# Designing a nanobody against a Streptomyces cupin

The target is a cupin from Streptomyces, possibly one domain of it: MRGGQYDGKQGGSFAAGVSAQSAGARSLCLHQVTLPPGSRGRPHLHAGHESAILVVRGSVEVWHGEKLDEHTVLKSGDYLYIPPDTPHVPVNTGAVDMVAVVARTDPDEQEGVRLIDPPQWLMDRIGSLREAARG

The starting nanobody, numbered sequentially rather than by an antibody scheme: QVQLQESGGGLVQAGGSLRLSCAASGNTRSTYVMGWYRQAPGKEREFVAAIFRDGDAHYADSVKGRFTISRDNAKNTVYLQMNSLKPEDTAVYYCASLFGAYWGQGTQVTVSS

All structures here are computed, so every effect on binding is a prediction, not a measurement.

## Trial 1: Ala101Gly

If the binder carried Ala101Gly, would its predicted binding get stronger? No, it would weaken sharply. Ala101, in CDR3, rests against the target's Leu45 and Arg114, and its backbone hydrogen-bonds to Arg114. With glycine, the complex cannot be modelled reliably. Removing the methyl group probably both sacrifices packing and makes the loop more flexible.

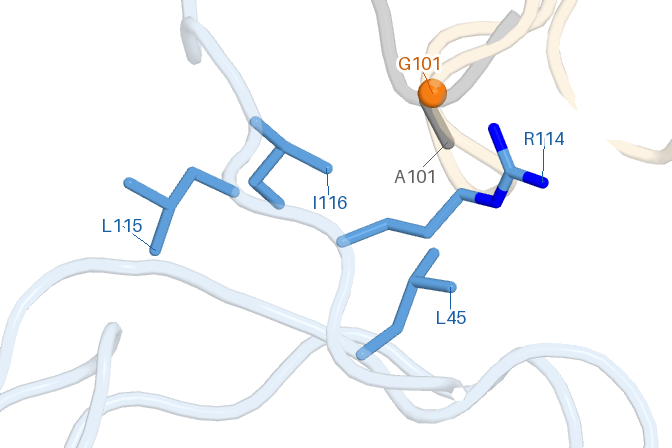
Ala101Gly is overlaid on the earlier design's pose near target Leu45, Arg114, Leu115 and Ile116, with the old side chain gray, the new one orange and target residues blue. Only one of the repeated predictions is pictured each time, with dashes for its possible hydrogen bonds; the text follows the consensus of the predictions, so the two can differ.

## Trial 2: Tyr32Gly

Is the Tyr32Gly variant predicted to hold onto the target as well as before? Yes, about as well. In CDR1, Tyr32 lies against the target's Glu66 and hydrogen-bonds to the backbone of Asp85. Glycine only grazes Glu66, but the binder's Ser30 and Tyr102 form hydrogen bonds to Asp85, which may compensate. The starting design remains the incumbent, the best design so far.

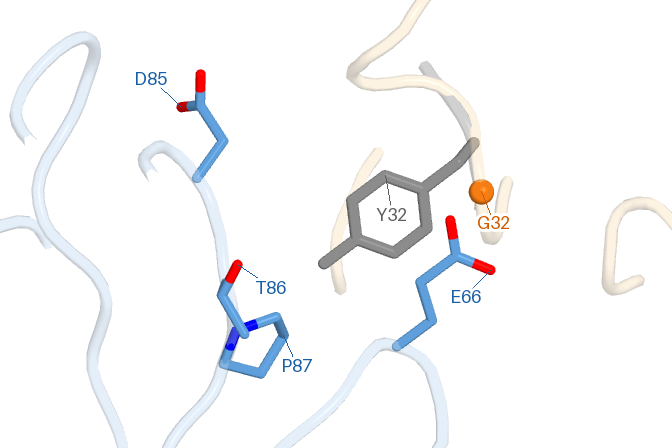
Tyr32Gly is shown with target Glu66, Asp85, Thr86 and Pro87.

## Trial 3: Gly100Glu

Could Gly100Glu cost the binder some of its grip? Yes, the predicted grip loosens greatly. Gly100 in CDR3 only brushes the target's Leu115, and the glutamate variant has no dependable placement on the target. The turn may need glycine's small size or backbone freedom, and a negative charge may be unwelcome near the target's Asp117.

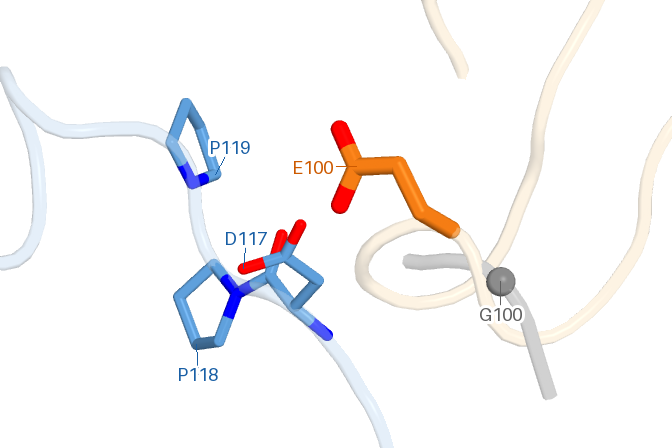
Gly100Glu is shown with target Asp117, Pro118 and Pro119.

## Trial 4: Leu98Tyr

Does Leu98Tyr leave predicted binding better or worse than the incumbent's? Neither; it looks about equal. Leu98 in CDR3 touches the target's Leu45 and Asp85. Tyrosine keeps Leu45, reaches Glu66 and Pro87, and hydrogen-bonds to the Glu66 backbone. The binder's Ser30 also gains a hydrogen bond to Asp85, but its Tyr32 loses one there, and its Tyr37 no longer nestles against Asp117. Gains and losses appear to cancel.

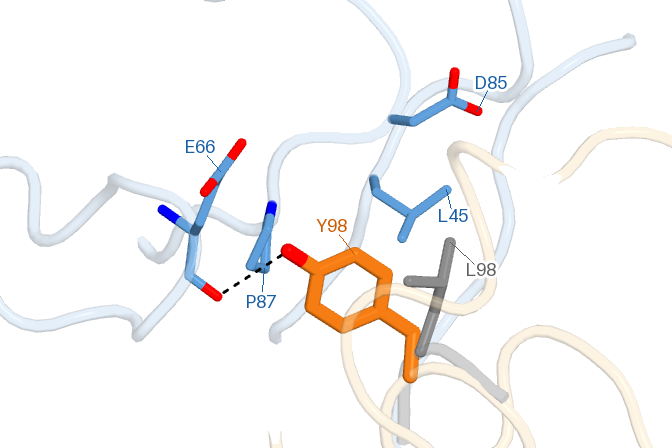
Leu98Tyr is shown with target Leu45, Glu66, Asp85 and Pro87.

## Trial 5: Tyr32Val

Would Tyr32Val strengthen binding in the model? No, it would stay about the same. Valine preserves the contact with the target's Glu66 but has no hydroxyl to bond with the Asp85 backbone. As with glycine, losing the tyrosine seems to matter little.

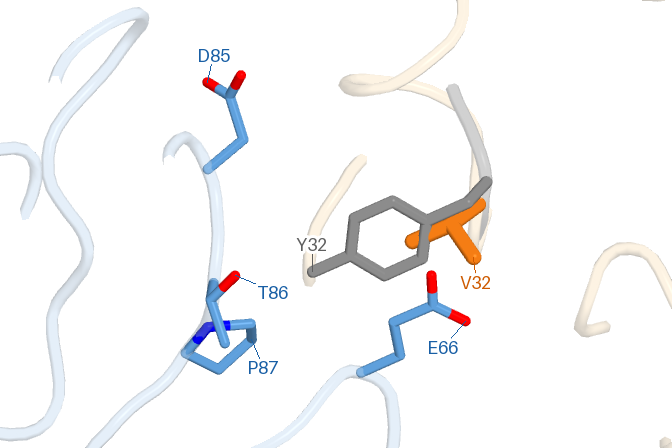
Tyr32Val is shown with target Glu66, Asp85, Thr86 and Pro87.

## Trial 6: Phe52Ile

Does the Phe52Ile variant still hold on as well in the prediction? No, it holds on far less well. Phe52 in CDR2 sits against the target's Lys67 and the helix residue Trp121, while isoleucine reaches only Lys67. The binder's Phe99 picks up Lys67, but its Asp56 loses a salt bridge there and its Tyr32 loses the bond to Asp85. The flat ring probably braces this region by spanning lysine and tryptophan.

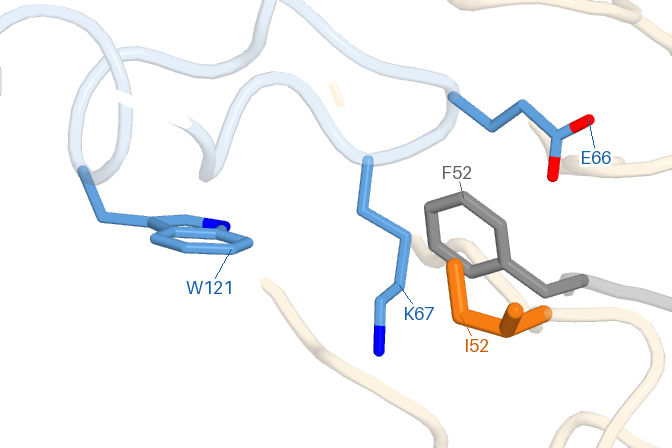
Phe52Ile is shown with target Glu66, Lys67 and Trp121.

## Trial 7: Tyr32Glu

Could Tyr32Glu loosen the binder's modelled grip? No, the grip stays much as before. Glutamate contacts the target's Glu66 and Lys67, placing like charges close together at Glu66. The tyrosine's bond to Asp85 goes, as does the salt bridge from the binder's Asp56 to Lys67, while the binder's Tyr102 gains a hydrogen bond to Asp85. Position 32 appears tolerant even of charge.

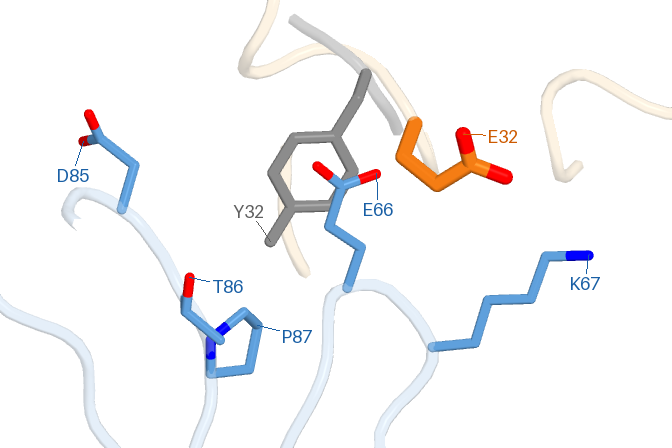
Tyr32Glu is shown with target Glu66, Lys67, Asp85, Thr86 and Pro87.

## Trial 8: Phe99Met

Is binding expected to be better or worse with Phe99Met? Neither; it roughly matches the incumbent. Phe99 in CDR3 settles against the target's Ile116, Pro118, Pro119 and Leu122, with a backbone-to-backbone hydrogen bond to Asp117. Methionine keeps all of this and adds Pro87. A long, flexible, nonpolar side chain can apparently stand in for the ring.

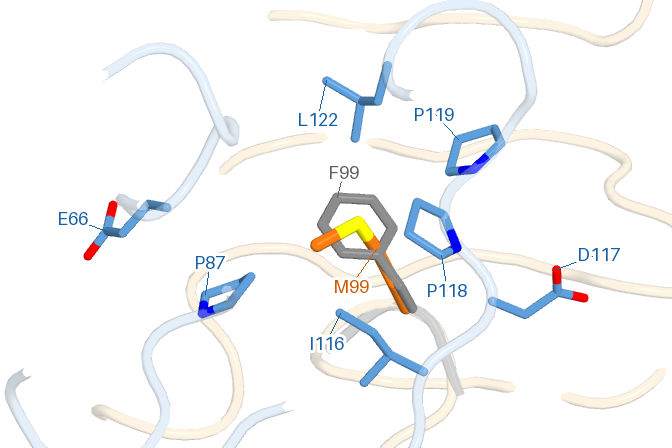
Phe99Met is shown with target Glu66, Pro87, Ile116, Asp117, Pro118, Pro119 and Leu122.

## Trial 9: Phe52Asp

If the binder carried Phe52Asp, would its computed binding get stronger? No, it would weaken instead. Aspartate forms a salt bridge with the target's Lys67 but gives up Trp121. The binder's Asp54 and Asp56 lose their bridges to that lysine and its Tyr32 loses the bond to Asp85, although its Val33 and Phe99 gain contacts around Lys67.

Both replacements at position 52 abandon Trp121, a plausible shared cause of their decline. The new charge pair may be why aspartate suffers less than isoleucine.

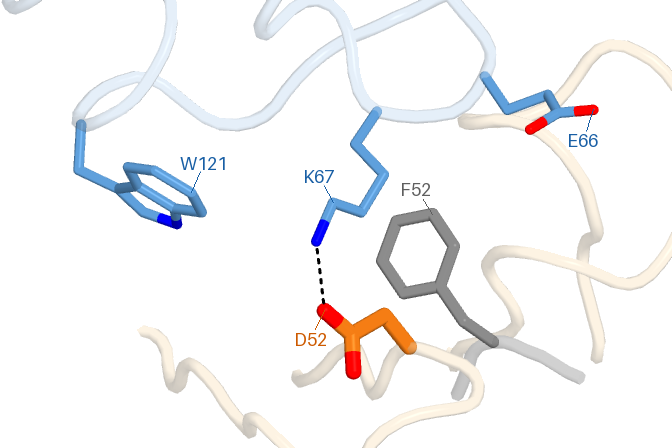
Phe52Asp is shown with target Glu66, Lys67 and Trp121.

## Trial 10: Asp54Val

Is the Asp54Val variant expected to hold on as well as before? Yes, about as well. Asp54 in CDR2 forms a salt bridge with the target's Lys67, whereas valine makes no lasting contact. The bridge seems dispensable, perhaps because the binder's Asp56 still pairs with that lysine.

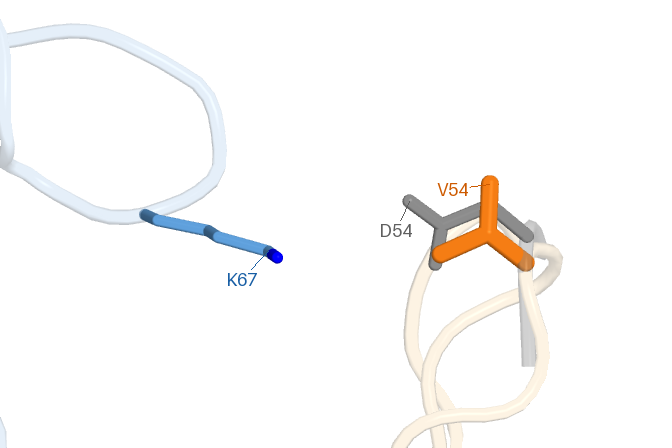
Asp54Val is shown with target Lys67.

## Trial 11: Leu98Gln

Could Leu98Gln cost the binder some of its predicted grip? No, the grip is essentially unchanged. Glutamine stays against the target's Leu45 and hydrogen-bonds to the Asp85 backbone. The binder's Ser30 and Tyr102 also bond to Asp85, while its Tyr37 loses packing with Asp117. Leucine, tyrosine and glutamine all reach Leu45, which may matter more here than polarity.

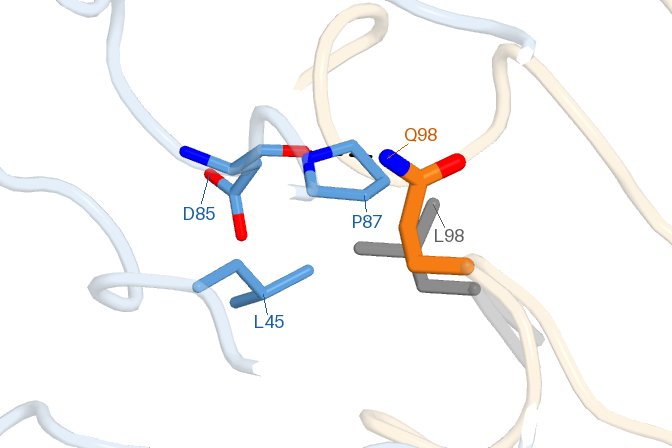
Leu98Gln is shown with target Leu45, Asp85 and Pro87.

## Trial 12: Phe99Asn

Does Phe99Asn leave modelled binding better or worse than the incumbent's? Far worse. Phenylalanine covers the nonpolar patch formed by the target's Ile116, Pro118, Pro119 and Leu122, but asparagine yields no trustworthy bound structure. A short polar amide is probably a poor match for a surface that suits phenylalanine and methionine.

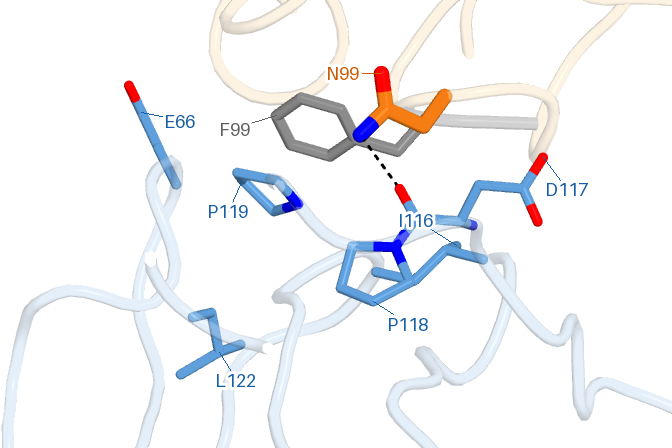
Phe99Asn is shown with target Glu66, Ile116, Asp117, Pro118, Pro119 and Leu122.

## Trial 13: Phe99Ile

Would Phe99Ile make predicted binding stronger? No, it would weaken drastically. The modelling again finds no convincing complex, so the fate of individual contacts is unknown. Because isoleucine is nonpolar, hydrophobicity alone seems insufficient. It is shorter than phenylalanine or methionine and branches next to the backbone, so it may miss the patch or disturb the backbone bond to the target's Asp117.

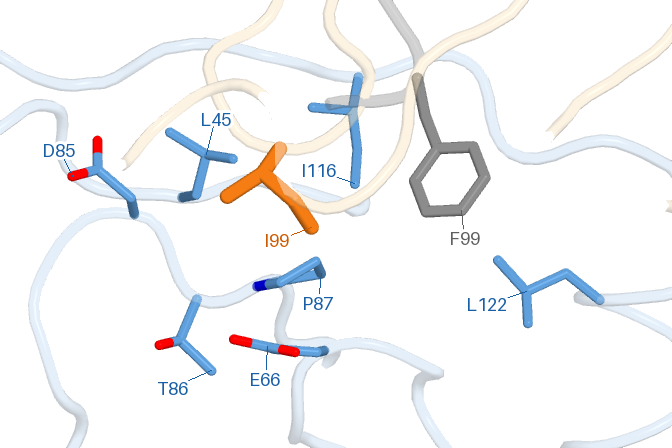
Phe99Ile is overlaid on the earlier design's pose near target Leu45, Glu66, Asp85, Thr86, Pro87, Ile116 and Leu122.

## Trial 14: Ser30Arg

Does the Ser30Arg variant hold onto the target as well in the model? Yes, and even better. Ser30 in CDR1 scarcely reaches the target's Asp85. Arginine lies against that loop residue and forms a salt bridge with it, so its length and positive charge probably account for the gain. Ser30Arg is carried forward in the new incumbent.

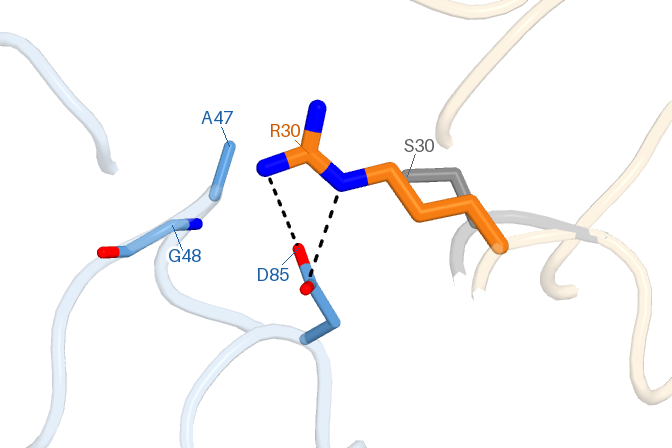
Ser30Arg is shown with target Ala47, Gly48 and Asp85.

## Trial 15: Gly100Asn

Could Gly100Asn cost the new incumbent some of its grip? Yes, the computed grip loosens. Where glycine grazes the target's Leu115, asparagine grazes Asp117, and the binder's neighboring Ala101 loses contact with Leu45. Since neutral asparagine and charged glutamate both do harm, a need for glycine's size or flexibility is a likelier explanation than charge alone. Gly100 stays.

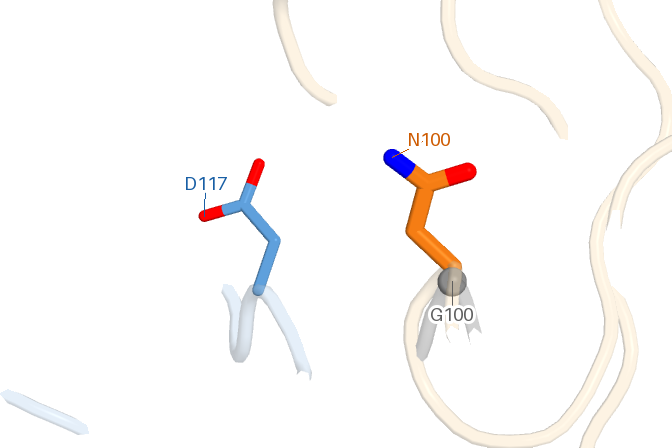
Gly100Asn is shown with target Asp117.

## Trial 16: Tyr102Trp

Does Tyr102Trp leave predicted binding better or worse than the incumbent's? Better. Tyr102 in CDR3 leans on the target's Arg114. Tryptophan retains that contact and extends to Ala47. Aromatic faces pair well with arginine, and the larger ring probably helps by covering more surface. Tyr102Trp is kept alongside Ser30Arg.

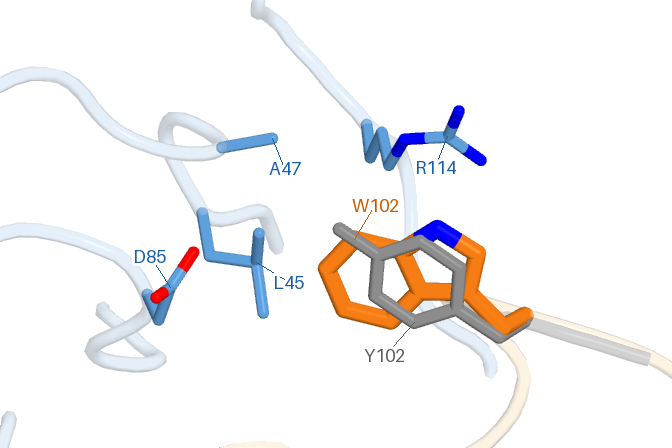
Tyr102Trp is shown with target Leu45, Ala47, Asp85 and Arg114.

## The resulting design

The best design overall carries Ser30Arg and Tyr102Trp: QVQLQESGGGLVQAGGSLRLSCAASGNTRRTYVMGWYRQAPGKEREFVAAIFRDGDAHYADSVKGRFTISRDNAKNTVYLQMNSLKPEDTAVYYCASLFGAWWGQGTQVTVSS

It has a confidently modelled interface and is predicted to bind far better than the starting nanobody.

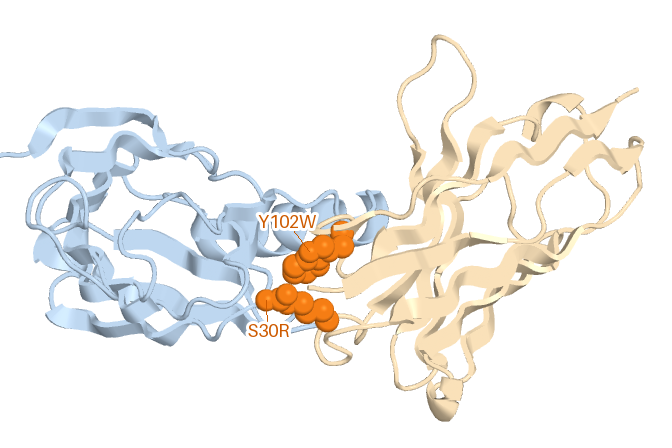
The final complex shows the target in pale blue, the binder in pale orange and the side chains that differ from the start as orange spheres.

## What this target wants from a binder

The predictions favor an interface anchored by CDR3. Binder position 99 calls for a long nonpolar side chain, phenylalanine or methionine, against the target's Ile116, Pro118, Pro119 and Leu122. They also favor glycine at 100, alanine at 101 against target Leu45 and Arg114, and phenylalanine at 52 spanning target Lys67 and Trp121.

Around this core, predicted binding improves with arginine at 30, paired with the target's Asp85, and tryptophan at 102, covering its Ala47 and Arg114. Binder positions 32, 54 and 98 accept the replacements tried without benefiting. The binder's Tyr37, Phe47, Asp56 and His58 also meet the target, but their importance is untested.

The predictions argue against asparagine or isoleucine at 99, adding a side chain at 100, removing the one at 101, and giving up the ring at 52, even in exchange for a salt bridge.